# Nanobody variants against PaaC

The target is the bacterial phenylacetate-CoA oxygenase subunit PaaC: MSTPLFSYLLRHGDNALILAQQLAAWTGKGPILEEDLALANVSLDLLGEARLWLSLAGELEGRGRDEDALAMRRDAAEFRNLLLVEQPNGDFADTMVRQFLFDAWHLPLMRALTRSSDTRIAEIARGTAKEAAYHLERSREWVIRLGDGTEESHQRSAAALNRLWPYTGELFESDAIEAELASEGLATDPAVLRLPWRTTVLDTLAEATLDLPMDAWMQSGGRSGRHGEHLSYLLGEMQYLERLHPGLKW

The starting nanobody, numbered sequentially like the target: QVQLQESGGGLVQAGGSLRLSCAASGSLSDIDAMGWYRQAPGKEREFVAGIENDGRTNYADSVKGRFTISRDNAKNTVYLQMNSLKPEDTAVYYCAVIAPTRTSRSSGTTSYGLYWGQGTQVTVSS

Predicted starting complex, target first:
Amino acid sequence: MSTPLFSYLLRHGDNALILAQQLAAWTGKGPILEEDLALANVSLDLLGEARLWLSLAGELEGRGRDEDALAMRRDAAEFRNLLLVEQPNGDFADTMVRQFLFDAWHLPLMRALTRSSDTRIAEIARGTAKEAAYHLERSREWVIRLGDGTEESHQRSAAALNRLWPYTGELFESDAIEAELASEGLATDPAVLRLPWRTTVLDTLAEATLDLPMDAWMQSGGRSGRHGEHLSYLLGEMQYLERLHPGLKW
Amino acid sequence: QVQLQESGGGLVQAGGSLRLSCAASGSLSDIDAMGWYRQAPGKEREFVAGIENDGRTNYADSVKGRFTISRDNAKNTVYLQMNSLKPEDTAVYYCAVIAPTRTSRSSGTTSYGLYWGQGTQVTVSS
């Protein structure tokens, strides 16, 4: 049974899926039309990534669950996304800071996974890394613009950064799944991403005139199926039709 | 303020060794992390190796087993020992340091900054 690899692929697929759903909720609500379109494009990129990871996960599981079944028929406890991506959208500063903190991790991770000994993982990572680079460029520039903008935008982005900071420790946690796959060359040890991530974050915060948040007790458990109430709400919204009429195509 | 002075680069034949040094001015008891990045012509700057304040080290996959990062707190210096060098290791190598700063919009709060060296060229001939 390939339970560690299946769970690992779910982590990546669930991150992208939940974040895509969060960004899609901005449709028609962005600060300007141009940003509505940009958020929609990032959401579609993440959804495409999620389909690739979940399709591979379903194939490896071998129980007849394709990417649609994995997305639409799992309860919150079966989801393996980071707590960071399930944090509420809040205002635009919350969403852009969340995106930036994720992108700064996601890009170097995808670049590392291009060297996976599993050619299917490497191929997905290669395509995803190109999109992730654009996502980071965009979210980084927004954090700078909001932080070094008006007093109000600065205060909102600083508050967003403080609210989200406790969810950044999980990004680098190495558990038995991550460690086993790294030892087999299938994945990378998440600890090696910490310094590249911190480098990008500190460089961006300095340009944004934002301070690094004070130390916080870090939150964890999303990659093991322990989530807050907001994920259950998101899943209820996303999966509504499937739960009422199982087997209906969406 | 933290100032970084890199040394030890140069030309070496494939299979050879070099030792890079990066001396940081300022208190090393406050330095949170130190590391090395490299940038080959036409390529993006990439992570090579890092050392945390608790002594943990991390290496890019491309250099594991060949490169060793170390830190001398008495000299405020980080080192990169590069063995079994290959032509693809040719790049400008940059030292990076994460350390406290006082440039902040928030009053009285310690913040961290990122400091880069000027870079030192490493060229590995075939």
């Amino acid at each position: 049974m390939s339970t560690p690899l299946f769970s690992y692929l779910l982590r990546h697929g669930d991150n992208a899926l939940i974040l895509a759903q969060q960004l899609a909720a901005w449709t028609g609500k962005g600060p300007i039309l141009e940003e509505d379109l940009a958020l929609a494009n990032v959401s579609l990129d993440l959804l495409g990534e999620a389909r690739l990871w979940l399709s591979l996960a379903g194939e490896l599981e071998g129980r007849g669950r394709d990417e649609d079944a994995l997305a639409m028929r799992r309860d919150a406890a079966e989801f393996r996304n980071l707590l960071l991506v399930e944090q509420p959208n809040g205002d635009f500063a919350d969403t852009m800071v969340r995106q930036f903190l994720f992108d700064a991790w996601h890009l170097p991770l995808m670049r590392a996974l291009t060297r996976s000994s599993d050619t299917r993982i490497a191929e997905i990572a290669r395509g995803t890394a190109k999109e992730a680079a654009y996502h980071l460029e965009r979210s980084r520039e927004w954090v700078i613009r909001l932080g070094d903008g008006t007093e109000e935008s600065h205060q909102r982005s600083a508050a967003a950064l403080n609210r989200l900071w406790p969810y950044t420790g999980e990004l680098f946690e190495s558990d038995a799944i991550e460690a086993e796959l790294a030892s087999e060359g299938l994945a990378t040890d998440p600890a090696v991403l910490r310094l590249p991530w911190r480098t990008t974050v500190l460089d961006t915060l300095a340009e944004a005139t934002l301070d690094l948040p004070m130390d916080a007790w870090m939150q964890s458990g999303g990659r093991s199926g322990r989530h807050g109430e907001h994920l259950s709400y998101l899943l209820g919204e996303m999966q509504y039709l499937e739960r009422l009429h199982p087997g209906l195509k969406w | 303020q933290v100032q970084l002075q890199e040394s030890g680069g140069g030309l070496v034949q494939a299979g050879g060794s070099l030792r890079l040094s990066c001396a940081a001015s300022g208190s090393l008891s406050d330095i949170d992390a130190m590391g090395w990045y490299r940038q080959a012509p036409g390529k993006e700057r990439e992570f090579v190796a890092g050392i945390e304040n608790d002594g943990r080290t991390n290496y890019a996959d491309s250099v594991k087993g060949r490169f060793t990062i170390s830190r001398d707190n008495a000299k405020n210096t980080v080192y990169l020992q590069m063995n079994s060098l290959k032509p693809e290791d040719t790049a400008v190598y940059y030292c990076a340091v994460i350390a406290p700063t006082r440039t902040s919009r928030s009053s009285g709060t310690t913040s961290y900054g990122l400091y880069w060296g000027q870079g030192t060229q490493v060229t590995v001939s075939s």

All structures and outcomes here are computed predictions, and none has been checked by experiment.

## Aspartate 32 to asparagine, leucine 114 to isoleucine

This variant is predicted to associate with PaaC far less readily than the starting design, which remains the running best. Originally, the binder's Asp32 in CDR1 forms a salt bridge with target Arg198, and its Leu114 in CDR3 rests on target Thr199, Leu202 and Asp203. The variant has no reliable pose, so either the lost charge or the altered branching could be responsible.

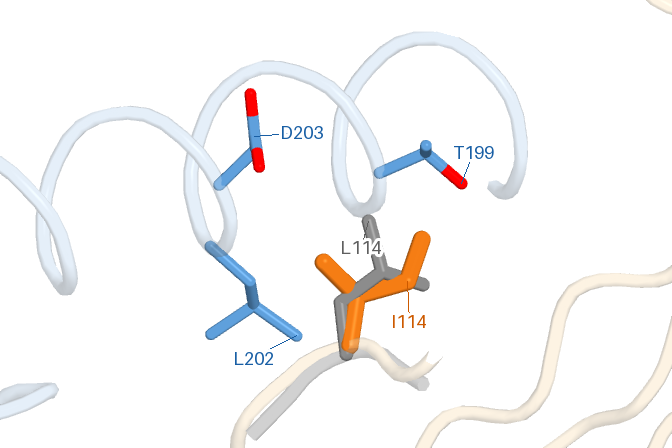
Leucine 114 to isoleucine near target Thr199, Leu202 and Asp203, with the old side chain gray, the new one orange and target residues blue. Here and below, any dashes link polar atoms that lie close in one sampled model; only those that persist from model to model count as bonds in the text.

## Aspartate 32 to glutamate, threonine 110 to valine

With these mutations, the binder's predicted hold tightens, and the variant becomes the running best. The longer Glu32 keeps the salt bridge and also packs against target Arg198. In CDR3, where Thr110 had no steady contact, Val110 touches target Met214 and forms a backbone hydrogen bond with target Leu212.

Nearby, the binder's Gly108, Thr109 and Ser111 engage target Met214, Leu212 and Asp211 respectively, while its Arg105 leaves target His154 and stops packing on Thr209. Neither mutation can be credited alone.

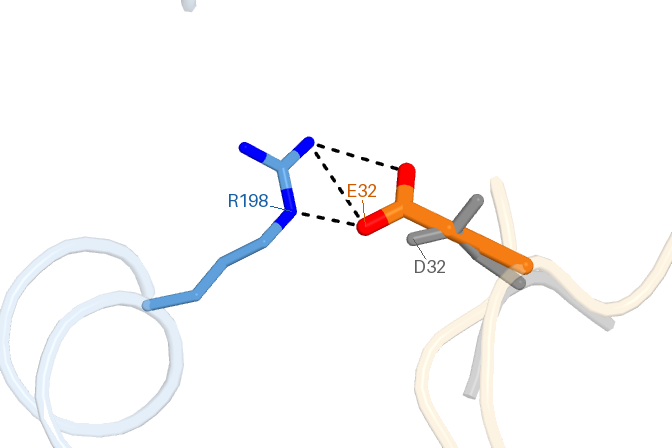
Aspartate 32 to glutamate beside target Arg198.

## Isoleucine 98 to leucine, valine 110 to arginine

This variant's modelled binding falls far below the running best, and it is discarded. The binder's Ile98 in CDR3 had packed on target Leu202, and its Val110 on target Met214. No dependable pose emerges; reshaping one nonpolar contact or putting a charge into the other may be the cause.

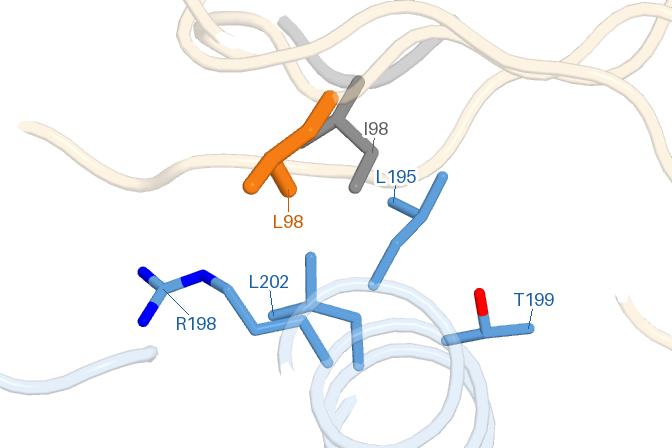
Isoleucine 98 to leucine among target Leu195, Arg198, Thr199 and Leu202.

## Serine 104 to asparagine

With Asn104, the binder is expected to bind better, giving a new running best. Both serine and asparagine only graze target Met214 from this CDR3 position, so the contacts do not explain the gain.

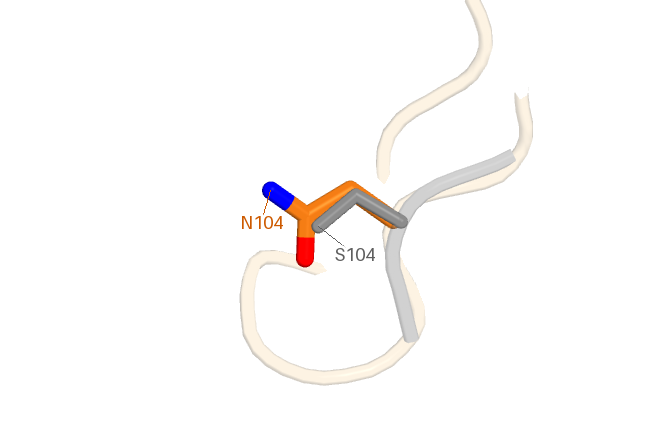
Serine 104 to asparagine, with no target residue close enough to draw.

## Asparagine 53 to serine, tyrosine 59 to isoleucine

Together, these CDR2 mutations help predicted binding, and both are carried forward. Binder position 53 has no steady contact before or after, and position 59 only brushes target Val192 either way. Any benefit is presumably indirect.

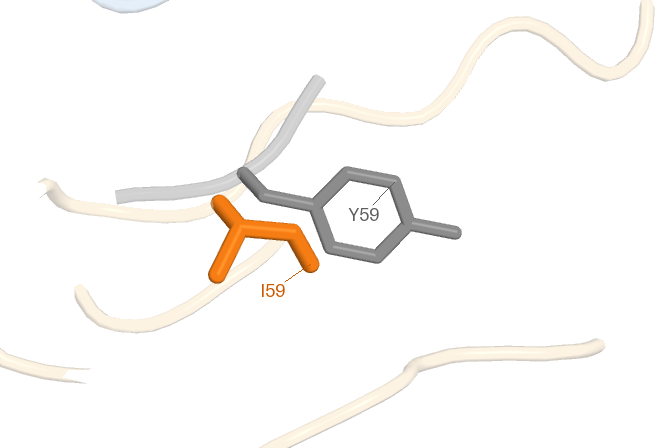
Tyrosine 59 to isoleucine, with no target residue in drawing range.

## Isoleucine 59 to valine, glycine 108 to leucine

This variant is predicted to associate about as readily as the running best, which stays. The binder's Val59 skims target Val192 as isoleucine did. Its Leu108 keeps glycine's backbone hydrogen bond to target Met214 and adds packing there, without a net gain for the pair.

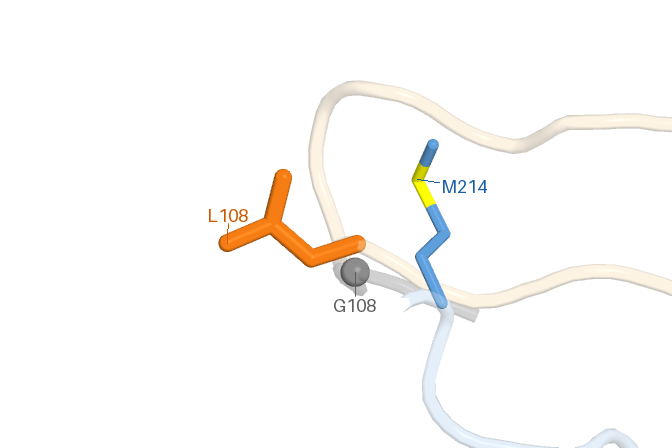
Glycine 108 to leucine beside target Met214.

## Asparagine 58 to tyrosine

With Tyr58 in CDR2, the binder's modelled grip holds about steady, and the mutation is not kept. Asparagine packs on target Val192, while the ring also reaches target Ala191 and Leu195. This patch apparently has room for an aromatic group but does not reward it.

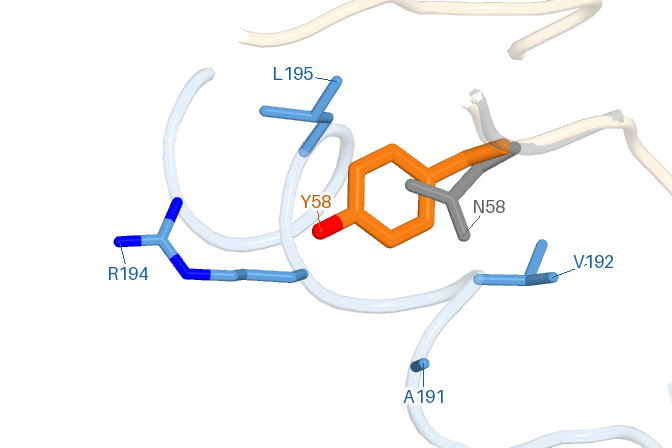
Asparagine 58 to tyrosine near target Ala191, Val192, Arg194 and Leu195.

## Glutamate 32 to tyrosine, tyrosine 112 to glutamate

This variant greatly underperforms the running best in predicted binding and is dropped. The binder's Tyr32 loses glutamate's salt bridge and packing with target Arg198. Its Glu112 in CDR3 bridges to that arginine instead, still lying against target Leu202 and Leu212 as the tyrosine did.

The pose shifts: binder Asn104 gains contacts along target Thr209 to Asp211, but Ala33 leaves target Leu195, and Thr103 and Gly108 lose their hold on target Met214. A relocated salt bridge seems a poor substitute, perhaps because it puts a charge against leucines.

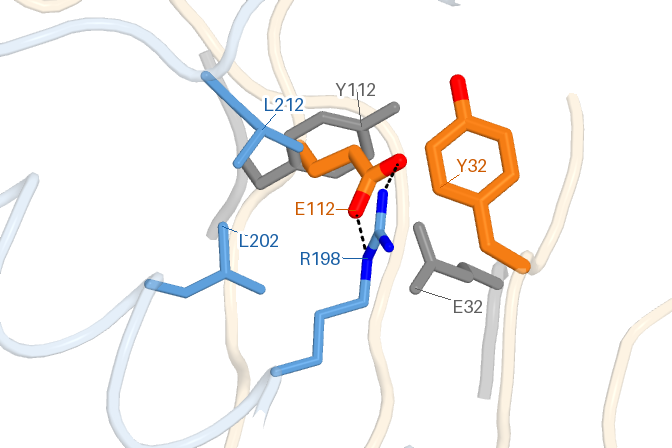
Tyrosine 112 to glutamate and glutamate 32 to tyrosine, with target Arg198, Leu202 and Leu212.

## Alanine 33 to phenylalanine

With Phe33 in CDR1, the binder is expected to bind much worse, so alanine stays. Alanine packs on target Leu195, and the ring additionally meets target Arg194 and Arg198. Despite the wider contact, it probably crowds a tight spot beside the arginines used for salt bridges.

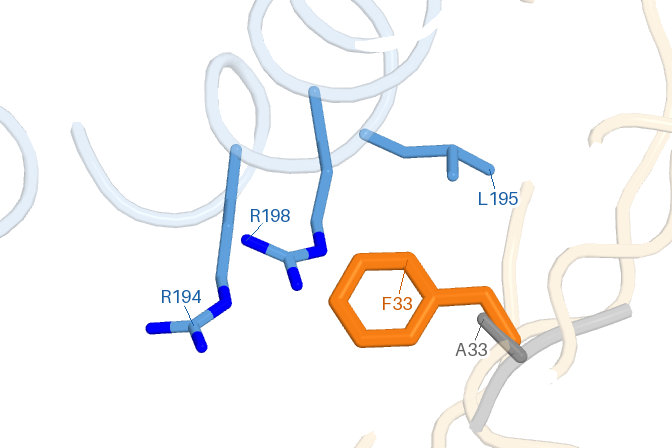
Alanine 33 to phenylalanine near target Arg194, Leu195 and Arg198.

## Alanine 99 to lysine

This CDR3 mutation helps modelled binding and joins the running best. Neither alanine nor lysine steadily touches the target, and the binder's Glu32 stops packing on target Arg198. The contacts leave the improvement unexplained.

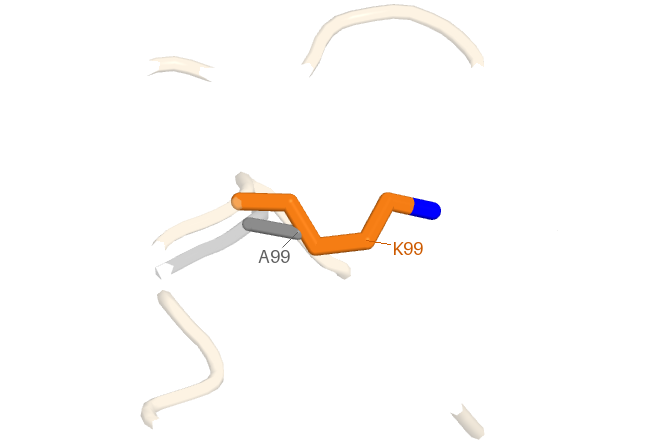
Alanine 99 to lysine, with no target residue near enough to show.

## Asparagine 104 to serine

Returned to Ser104, the binder is predicted to associate about as readily as the running best, which keeps asparagine. Both residues again only graze target Met214. The earlier advantage of asparagine may therefore depend on the surrounding sequence, or may not be robust.

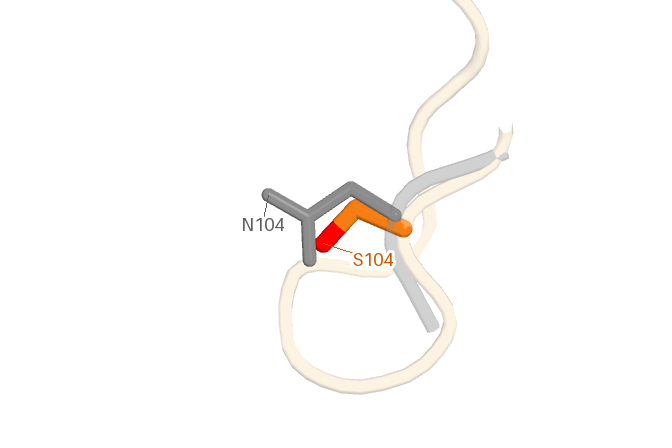
Asparagine 104 to serine, with no target residue within drawing distance.

## Isoleucine 98 to serine, arginine 105 to glycine

With this pair, the binder's predicted hold loosens sharply, and neither mutation is kept. Its Ile98 had packed on target Arg198 and Leu202, while its Arg105 hardly reached target Met214. The variant cannot be placed with confidence. Lost nonpolar bulk is a plausible cause, though glycine could also slacken CDR3.

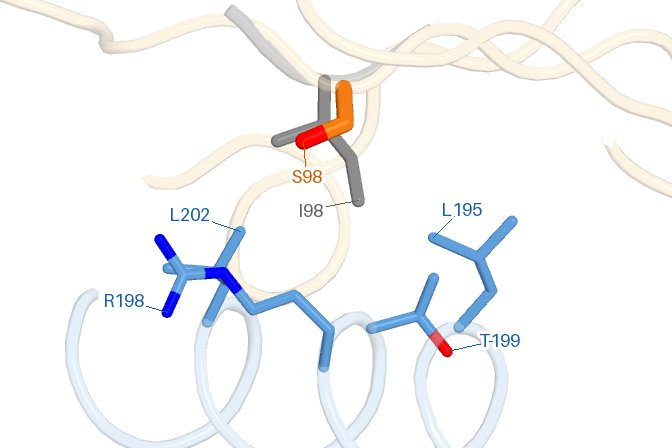
Isoleucine 98 to serine, laid onto the earlier design's pose, with target Leu195, Arg198, Thr199 and Leu202.

## Alanine 33 to tyrosine, valine 110 to tyrosine

This variant's computed binding lags far behind the running best, and it is set aside. Rings replace the binder's compact side chains against target Leu195 and Met214, and no trustworthy pose results. Crowding at position 33 would agree with the phenylalanine variant, but Tyr110 may contribute too.

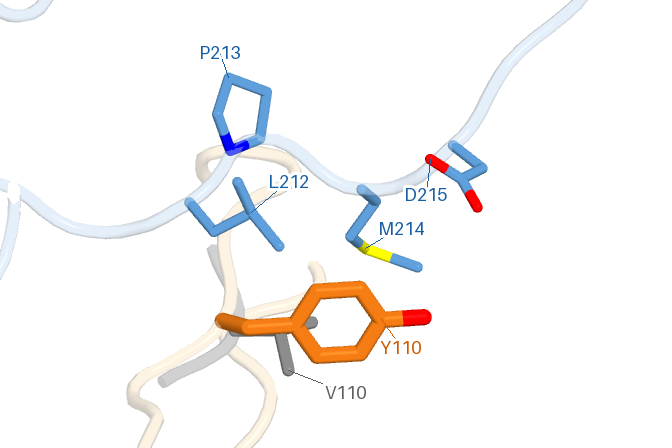
Valine 110 to tyrosine near target Leu212, Pro213, Met214 and Asp215.

## Glycine 50 to isoleucine, asparagine 104 to phenylalanine

With both mutations, the binder is expected to bind far worse, so the running best stands. Its Gly50 in CDR2 had only light contact with target Leu195, as had its Asn104 with target Met214. The variant's pose is uncertain, and added bulk at either site might obstruct the fit.

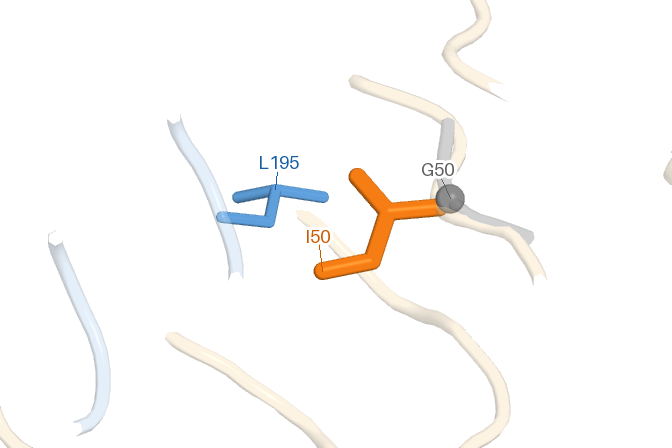
Glycine 50 to isoleucine, laid onto the earlier design's pose, beside target Leu195.

## Isoleucine 98 to valine, arginine 105 to tyrosine

This pair strongly hinders predicted binding and is not adopted. The binder's shorter Val98 keeps target Leu202 but loses isoleucine's packing on target Arg198. Its Tyr105 packs on target Met214, which arginine scarcely reached, while its Glu32 gains packing and its Tyr112 a hydrogen bond with target Arg198. These additions may not compensate for a smaller residue at 98, although that mutation is not isolated.

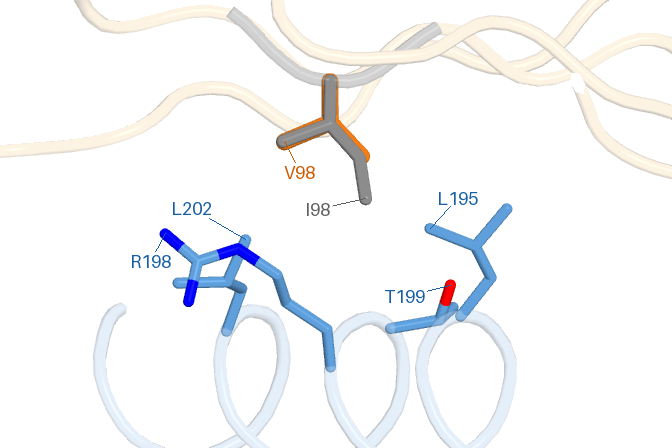
Isoleucine 98 to valine among target Leu195, Arg198, Thr199 and Leu202.

## Isoleucine 59 to leucine

The Leu59 variant is predicted to associate about as readily as the running best, which keeps isoleucine. Both only brush target Val192, and the binder's Phe47 stops packing on that valine at no evident cost. Position 59 appears tolerant of different aliphatic shapes.

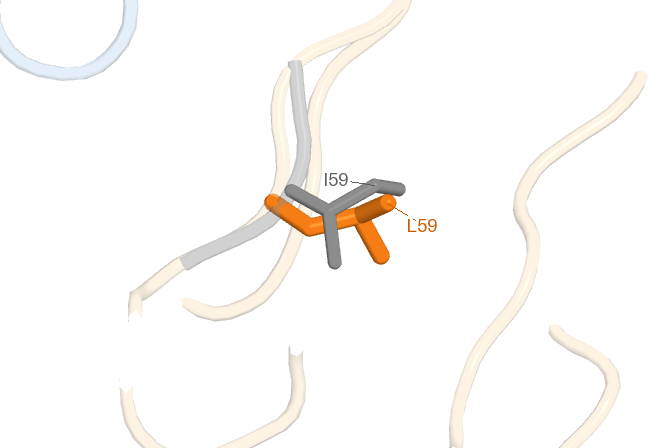
Isoleucine 59 to leucine, with no target residue close enough to draw.

## The final design

The best design overall carries Glu32, Ser53, Ile59, Lys99, Asn104 and Val110. Its interface is modelled with confidence, and its predicted binding is far better than the starting design's.

Final sequence: QVQLQESGGGLVQAGGSLRLSCAASGSLSDIEAMGWYRQAPGKEREFVAGIESDGRTNIADSVKGRFTISRDNAKNTVYLQMNSLKPEDTAVYYCAVIKPTRTNRSSGTVSYGLYWGQGTQVTVSS

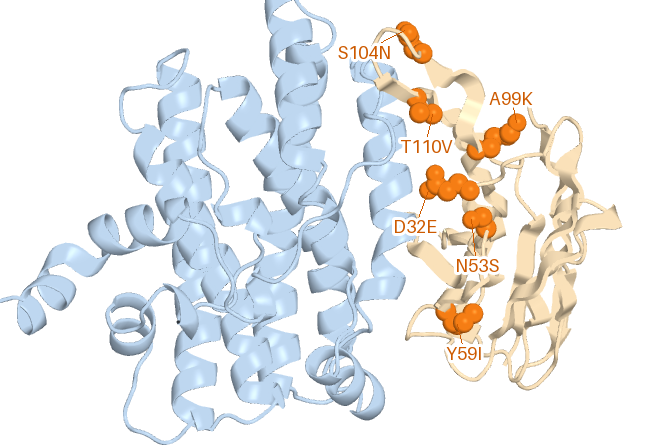
The whole final complex, with the target pale blue, the binder pale orange and side chains that differ from the start as orange spheres.

## What PaaC wants from a binder

The predictions favor acidic side chains facing the target's arginines: binder Glu32 pairs with Arg194 and Arg198, Glu52 with Arg194, and Glu44 with Arg111. Along the target helix from Val192 to Asp203, they favor closely fitted, largely nonpolar packing from the binder's small Ala33, aromatic Tyr37, Phe47 and Tyr112, and aliphatic Ile98 and Leu114. The target loop from Asp211 to Met214 takes backbone hydrogen bonds from binder Gly108 and Val110, compact packing from Val110, and a hydrogen bond from Ser111.

The clearest thing to avoid is a large ring at binder position 33. Removing the charge at 32, replacing Ile98 or enlarging Val110 also accompanies large predicted losses, though always alongside another mutation. Binder positions 58, 59 and 108 appear more forgiving, but extra contact alone does not reliably improve predicted binding.